# Side-chain replacements in a minibinder against a Neisseriales O-methyltransferase

Target, an O-methyltransferase from Neisseriales (possibly one domain of it): MLTRELLARLQSLWQEGYQLDHATTLRHEKRLNITPDTGQLLYQLVRHQRGGDILEIGTSNGYSTLWMALALRDLPGRIVTLDVSPEKQVLAQQNLQAFAVQDRVQLECRDAEASGWPKPRTTART

Starting minibinder, 86 residues: SRKLRRLNRRLSEVLSVLAKLQRAKEAGDEEAARRYEKEYKKALKKVDKANREVWREILPELGLEPLKGFKPPSFEEALKKVYIKV

Folding the sequences together gives this model.
């Protein structure tokens, strides 16, 4: 369950990324995070499906990953999340550890289209 | 919890329409794809409305107002990059 404290921490992380994106002109430094209300929608989607294994293309600093990992805490499933940037993967790992959901997430430093990421035997867009 | 049930219903609806849209595109059925695209956009709006009703009291209380300046990825864009299945 999302507590008031967790929601405040997610908001702070979003604001940090928003401020960094405003301060830089370099695209590779941008977080390009979803808004908190979109994060809440992803959270509810995962809960609506009652969990499941998740593939995310584009990790960035782990913001959307966090919303989905928090939804999985009392549900079955894991997240594999892909990004081409090792620097983003370090940020994402730190954030996932801070929220104590790193056990649900496998970070992969890959280009999903170029690396030939193995597909699950059963895949559906949800 | 009435608002949460409504959000779950809207999520079921948008996922159903998205599946139909994807099948129409794979079949090359342009007429059906156009119809399902319109239905999909409408279903997304209903999801947004239901979500605001669920979180309305929580978001303002925590000061979760949007900041100005950038166009963040939409839920539709986020949904394209996330796959959920067993």
């Amino acid at each position: 369950m999302l507590t008031r404290e967790l929601l405040a921490r997610l908001q702070s992380l979003w604001q940090e990324g928003y401020q960094l994106d405003h301060a830089t002109t370099l695209r590779h430094e941008k977080r390009l995070n979803i808004t908190p209300d979109t994060g809440q929608l992803l959270y509810q989607l995962v809960r609506h499906q009652r969990g499941g294994d998740i593939l995310e293309i584009g990790t960035s600093n782990g913001y959307s990953t966090l919303w989905m990992a928090l939804a999985l805490r009392d549900l079955p499933g894991r997240i594999v999340t892909l990004d081409v940037s090792p620097e983003k993967q370090v940020l994402a790992q730190q954030n996932l550890q801070a929220f104590a959901v790193q056990d649900r997430v496998q970070l992969e430093c890959r280009d999903a289209e170029a690396s030939g990421w193995p597909k699950p035997r059963t895949t559906a867009r949800t | 919890s009435r608002k949460l049930r409504r959000l779950n219903r809207r999520l079921s609806e948008v996922l159903s329409v998205l599946a139909k849209l994807q099948r129409a595109k794979e079949a090359g059925d342009e007429e059906a794809a156009r119809r399902y695209e319109k239905e999909y956009k409408k279903a997304l709006k209903k999801v947004d409305k239901a979500n605001r009703e669920v979180w309305r009291e929580i978001l303002p209380e925590l000061g979760l107002e949007p900041l100005k300046g950038f166009k963040p990825p939409s839920f539709e864009e986020a949904l394209k990059k996330v796959y959920i299945k067993v």

All structures and changes in binding described here were predicted, and none was measured.

## Step 1: W55T/L67V/G69K

W55T/L67V/G69K came out far behind the starting design in the prediction, with no reliable pose. Binder W55, in helix 2, had packed against target L7 and Q40, and loop residue L67 against target W14, while G69 had no steady partner. Shrinking both hydrophobic side chains may have removed too much buried surface.

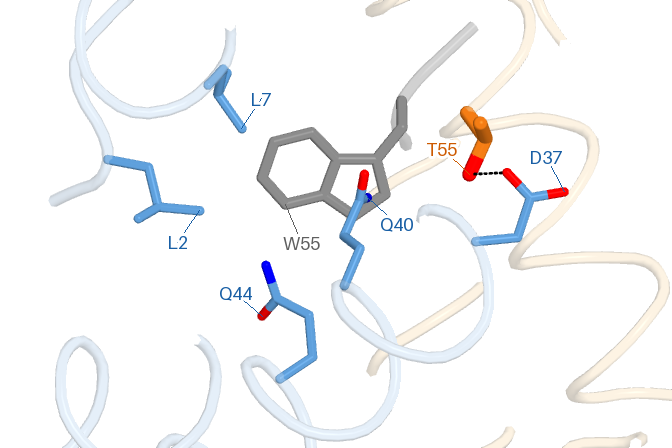
W55T near target L7, D37 and Q40, with the old side chain gray, the new one orange and target residues blue. Dashes in these pictures mark polar contacts in a single prediction; the description keeps to bonds found in a majority of the models.

## Step 2: L59F/F70Y

L59F/F70Y came out level in the prediction and was not kept. In the binder's loop, F59 gained a contact with target L7, while binder L62 lost its hold on target R4 and L7. Position 70, still aromatic, moved from target Y18 to L32, and binder L67 from target W14 to H22. The loop seemed to trade contacts for others of similar value.

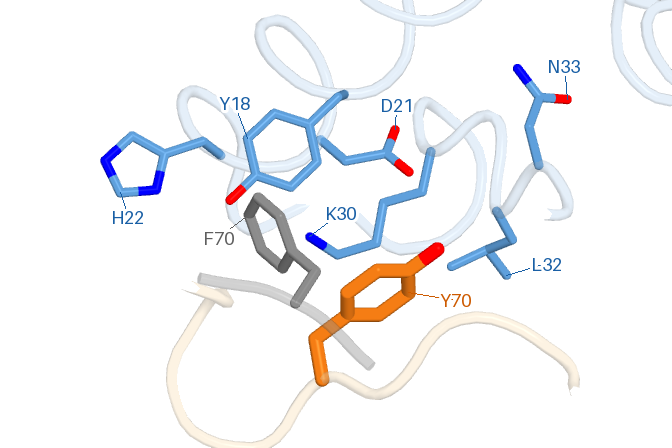
F70Y beside target Y18, H22 and L32.

## Step 3: L11F/L62I/K85Q

L11F/L62I/K85Q gave a predicted loss. In helix 1, binder L11 had packed against target Q44, L45 and H48; F11 exchanged H48 for L41. The pose shifted, and binder S12 lost its hydrogen bond to target H48, perhaps because of the bulkier ring next door. Loop residue I62 met target Q15 instead of R4 and L7. On the binder's strand, Q85 kept the backbone bond to target D53 and added packing on P120.

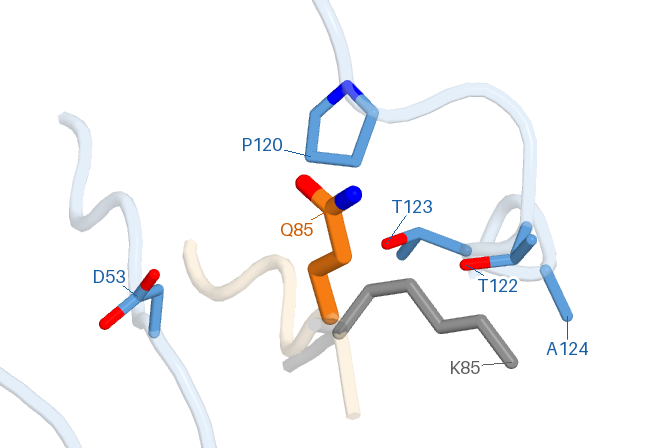
K85Q near target D53 and P120.

## Step 4: N51A/F70L

With N51A/F70L the predicted loss was large, and the binder could not be placed reliably. N51, in helix 2, had hydrogen-bonded to the backbone of target D37 and packed against L41. Alanine lacks the amide for that bond, and leucine removed the ring that had met target Y18. Either could have mattered.

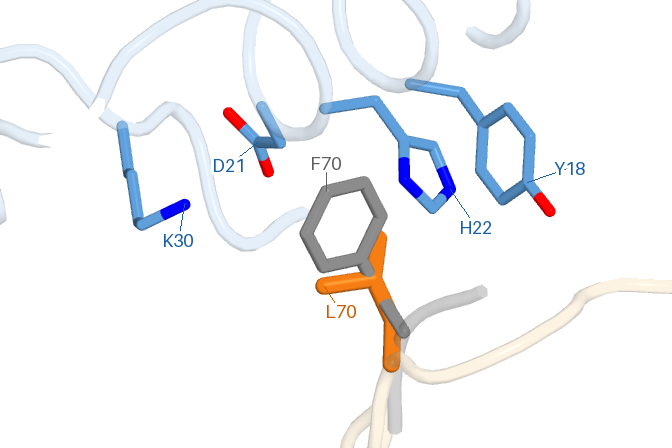
F70L near target Y18, D21 and H22.

## Step 5: N51I/F75L

N51I/F75L also fell far behind in the prediction, without a dependable pose. Isoleucine offered bulk at binder position 51 but no side-chain hydrogen bond. F75, in helix 3, had covered target T38, L41 and L42, a mostly hydrophobic patch that the smaller leucine may have filled poorly.

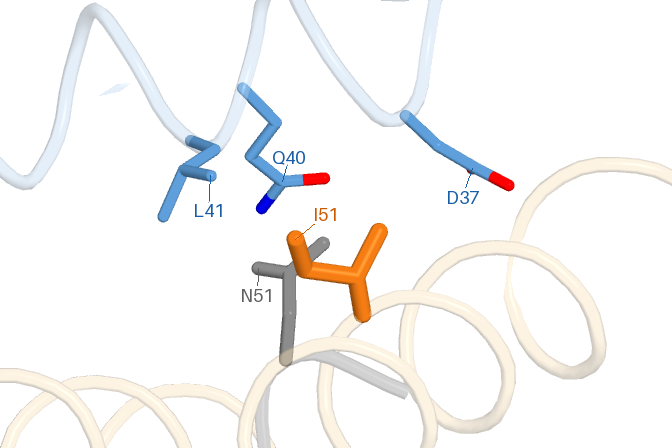
N51I beside target D37, Q40 and L41.

## Step 6: A19D/A78I

A19D/A78I brought a predicted gain and became the running best. In helix 3, binder A78 had only grazed target I34, T38 and L42, whereas I78 packed against I34 and L42. In helix 1, position 19 went from no steady contact to brushing target T123, and binder L18 lost contact with target R125. Filling a hydrophobic gap with isoleucine was the likelier explanation, though neither replacement was tried alone.

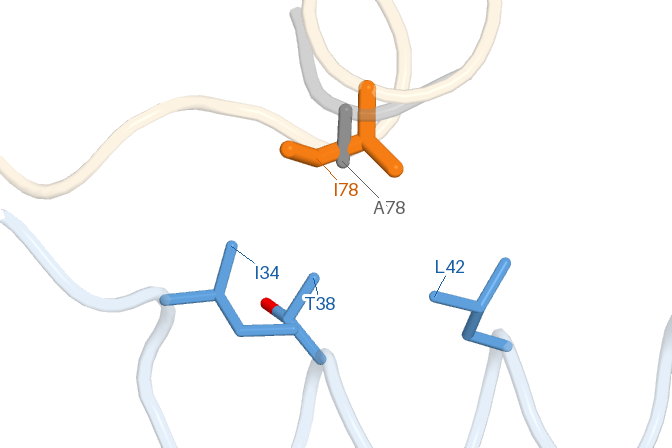
A78I among target I34, T38 and L42.

## Step 7: L15F/F70L/F75Y

L15F/F70L/F75Y came out far behind the running best in the prediction. Binder F15, in helix 1, kept target L45 and exchanged T123 for H48 and T126. L70 held target Y18 and added W14, while Y75 kept target L41 but traded L45 for T38. A hydroxyl may have suited that hydrophobic surface poorly, but the contacts did not explain so large a loss.

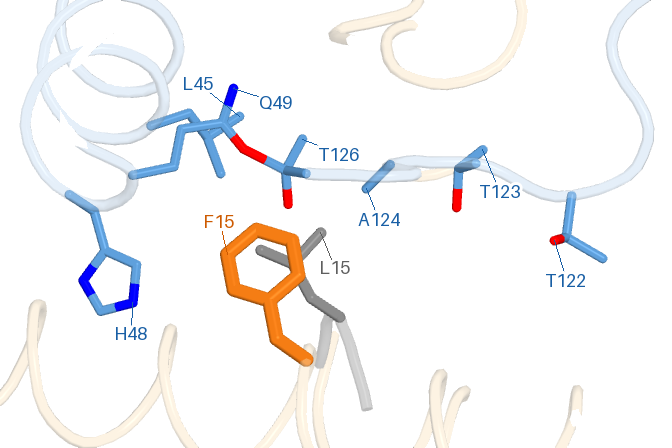
L15F near target L45, H48, T123 and T126.

## Step 8: Q22L/E61H

A predicted loss followed Q22L/E61H. In the binder's helix 1, Q22 had grazed target R121, and L22 only grazed T122. In the loop, H61 packed against target R4, which E61 had just brushed. Removing an amide and an acid near arginines may have cost favorable polar interactions, though the old contacts were faint.

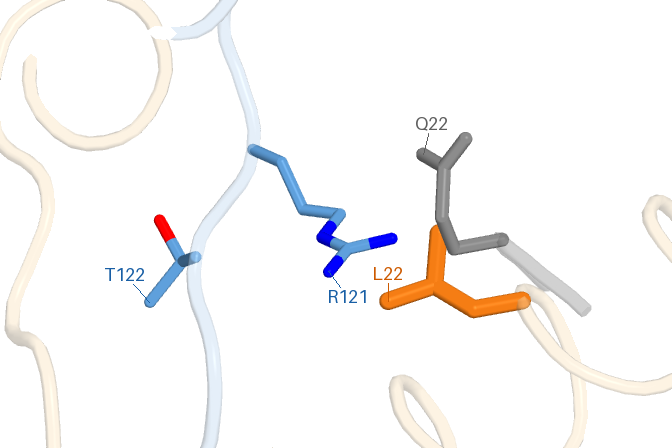
Q22L beside target R121 and T122.

## Step 9: E65D/L67A

E65D/L67A produced a large predicted loss and no trustworthy pose. Binder E65 had no steady partner, whereas L67 had packed against target W14. As with valine earlier, a shorter side chain at 67 may have left the loop poorly anchored.

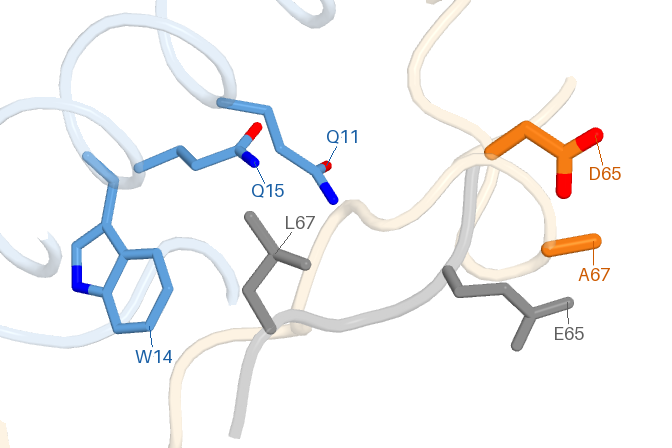
L67A and E65D near target Q11, W14 and Q15, with the variant laid onto the earlier design's pose.

## Step 10: V47F/L79W/I84Q

The prediction put V47F/L79W/I84Q far behind, with the pose unresolved. Binder V47, in helix 2, had packed against target L41, and L79, in helix 3, had grazed target L45 and T122. Large rings could have crowded both sites. Glutamine also put a polar group on the binder's strand where I84 had met the hydrophobic target residues L45 and I54.

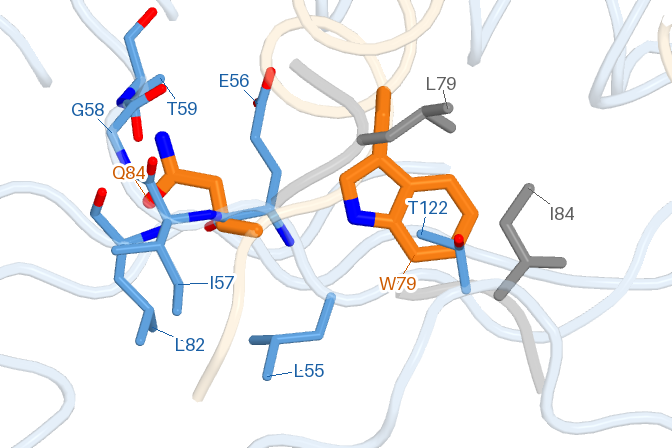
I84Q and L79W near target L55, I57 and T122, with the variant laid onto the earlier design's pose.

## Step 11: L11T/F70D

L11T/F70D gave a large predicted loss. Binder T11 met only target L41 in place of Q44, L45 and H48, and D70 lost target Y18 without finding a steady partner. The pose shifted, separating binder L4 and L7 from target Q44 and breaking the bond from S12 to target H48. Small polar groups probably substituted poorly for hydrophobic packing.

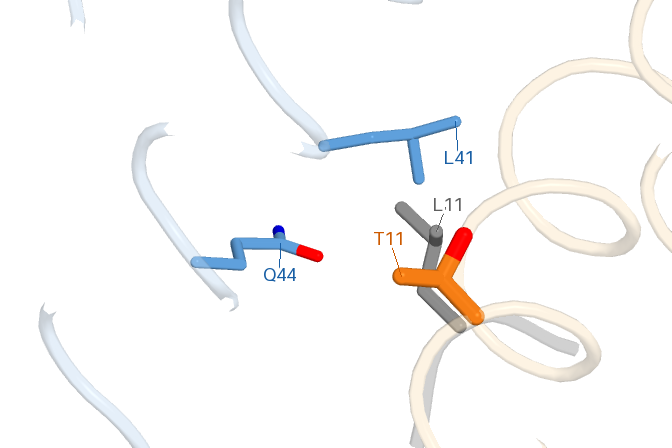
L11T near target L41 and Q44, with the old binder laid onto the new pose.

## Step 12: L11A/F75M

L11A/F75M landed far behind in the prediction and had no reliable pose. Alanine removed most of the binder side chain facing target Q44, L45 and H48, and flexible methionine replaced the ring on target L41 and L45. Both replacements plausibly loosened the grip on the same target helix.

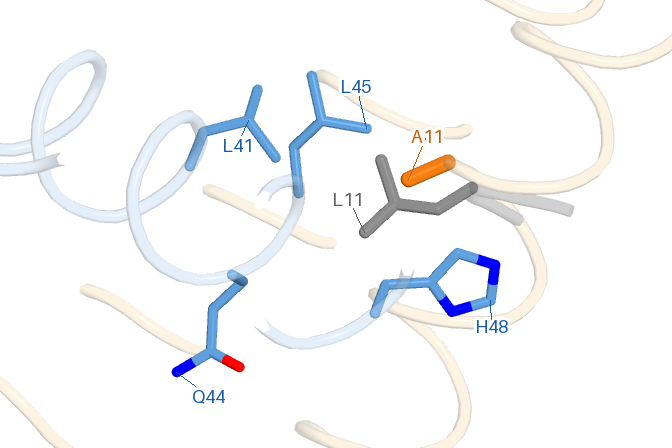
L11A facing target Q44, L45 and H48, with the variant laid onto the earlier design's pose.

## Step 13: D19Q/K68Y/P72L

For D19Q/K68Y/P72L, the predicted loss was large. Binder Q19 lost the light touch on target T123, position 68 still had no steady partner, and L72 packed against target T35 as proline had. Binder L67 gained target P36. These modest changes did not explain the result; losing the charge at 19 or proline's stiffening of the loop may have contributed.

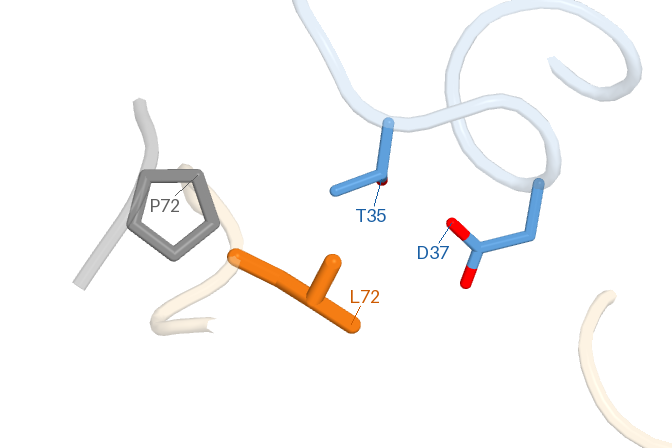
P72L near target T35 and D37, with the old binder laid onto the new pose.

## Step 14: Y83S/K85N/V86N

Y83S/K85N/V86N came out ahead in the prediction and became the running best, retaining A19D/A78I. On the binder's strand, S83 gave up tyrosine's packing on target L55, I57 and K119, but kept the backbone bond to L55 and packed against P120 and R121. N85 kept its backbone bond to target D53 and added hydrogen bonds to the backbone of R121 and T123.

At the binder's tip, V86 had packed against target R125. N86 hydrogen-bonded to the backbone of target R50, packed against G51 and G52, and bonded to R125 through its own backbone. Binder L15 also gained target T122 and A124, and L67 gained Y18. Compact polar side chains may have let the target's C-terminal loop settle against the binder, though their separate contributions were unknown.

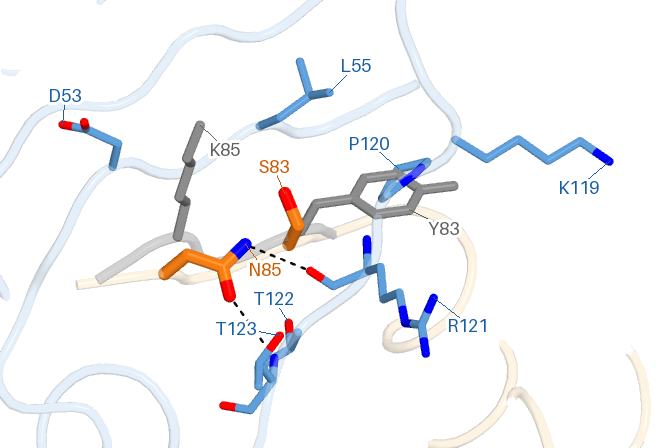
Y83S and K85N beside target D53, L55 and the P120 to T123 stretch.

## Step 15: E26D/W55Y/S83Y

E26D/W55Y/S83Y fell far behind the new running best in the prediction. In the binder's helix 1, the shorter D26 lost the salt bridge that E26 had made with target R121. Y55 kept target P36 and D37 but lost Q40. The restored Y83 packed against target L55, K119, P120 and T122 but left R121, and binder L15 lost target T122 and A124, suggesting a disturbed C-terminal loop.

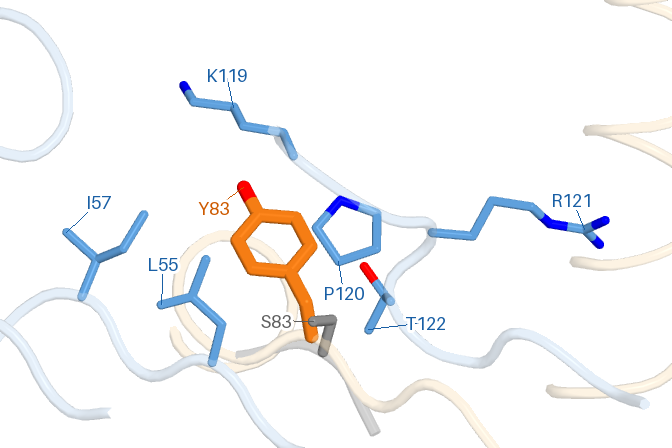
S83Y near target L55, K119, P120, R121 and T122.

## Step 16: W55F/G69T

W55F/G69T registered a predicted loss. Binder F55 kept tryptophan's contacts with target P36, D37 and Q40, and T69, like glycine, had no steady partner. Binder I84 lost its backbone bond to target Q49. The contacts explained little, though a smaller ring or a less flexible loop could have been responsible.

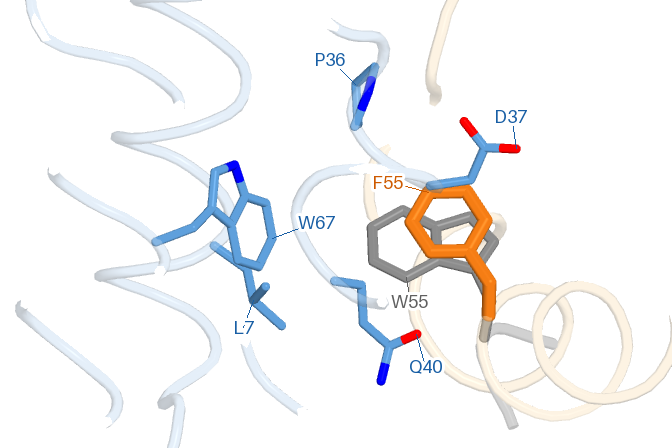
W55F beside target P36, D37 and Q40.

## Step 17: W55F/L62N

W55F/L62N came out far behind in the prediction, with no dependable pose. Binder L62 had packed against target Q11. Since W55F had retained a pose alongside G69T, the shorter, polar N62 probably added to the damage.

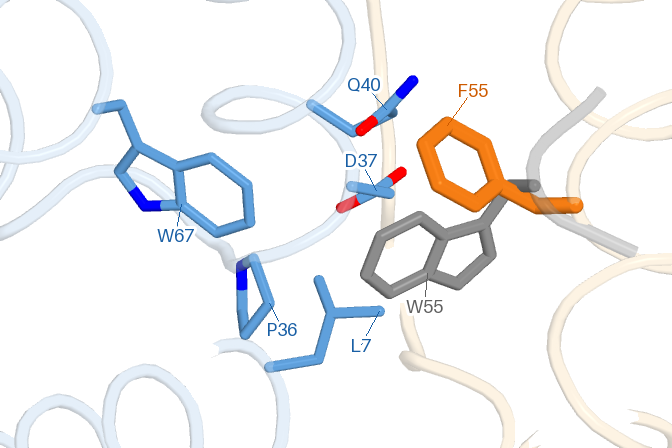
W55F near target P36, D37 and Q40, with the variant laid onto the earlier design's pose.

## Step 18: L15T/N51R/N86H

L15T/N51R/N86H led to a large predicted loss and could not be placed reliably. Threonine shortened the binder side chain on target T122 and A124. Arginine and histidine replaced asparagines that had bonded to the backbone of target D37 and R50, respectively, and the larger groups may not have fitted those bonds.

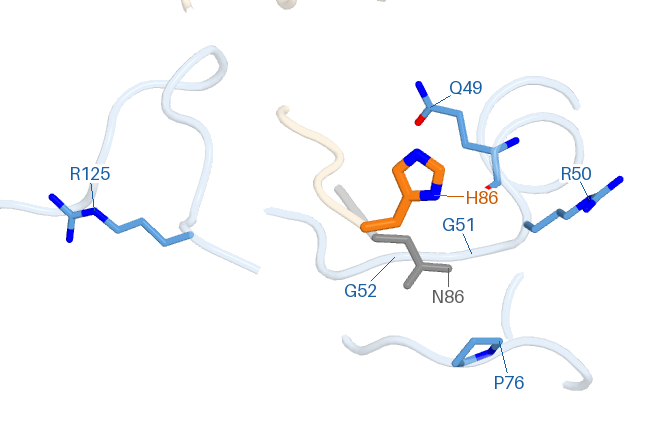
N86H near target R50, G51, G52 and R125.

## The final design and what the target wants

The best design came from step 14 and carried A19D/A78I/Y83S/K85N/V86N. It came out far ahead of the start in the prediction, with a confidently modelled interface.

Final sequence: SRKLRRLNRRLSEVLSVLDKLQRAKEAGDEEAARRYEKEYKKALKKVDKANREVWREILPELGLEPLKGFKPPSFEEILKKVSINN

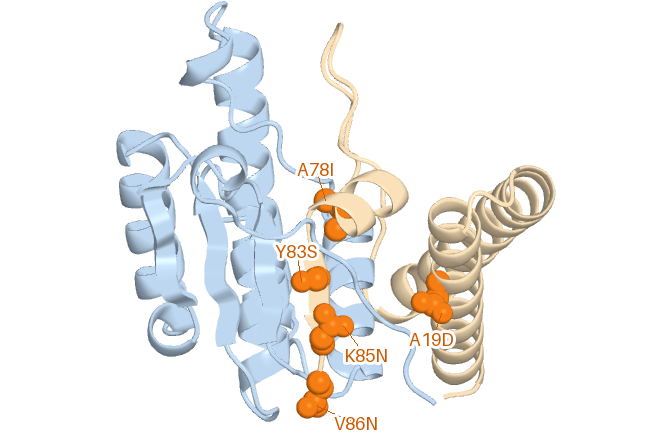
The final complex, with the target pale blue, the binder pale orange and side chains that differ from the start as orange spheres.

The predictions favored hydrophobic cover for target I34, L41, L42 and L45, supplied by binder L11, V47, F75, I78 and I84. They also favored keeping binder W55 against target P36, D37 and Q40, with N51 and S12 hydrogen-bonding to target D37 and H48. In the binder's loop, they favored leucines at 62 and 67 and an aromatic ring at 70.

Binder residues 81 to 85 paired backbone to backbone with target I57, L55 and D53. Here the predictions favored compact polar side chains at 83, 85 and 86, with the asparagines bonding to the backbone of target loops. Binder L15 packed against target T122 and A124, while the acids D19 and E26 and the amide Q22 engaged target R121.

Every replacement was tried in combination, so the warnings apply to groups of changes. The predictions went against variants that shrank hydrophobic anchors or made them polar, replaced N51, W55 or F75, or put large rings at binder positions 11, 15, 47 and 79.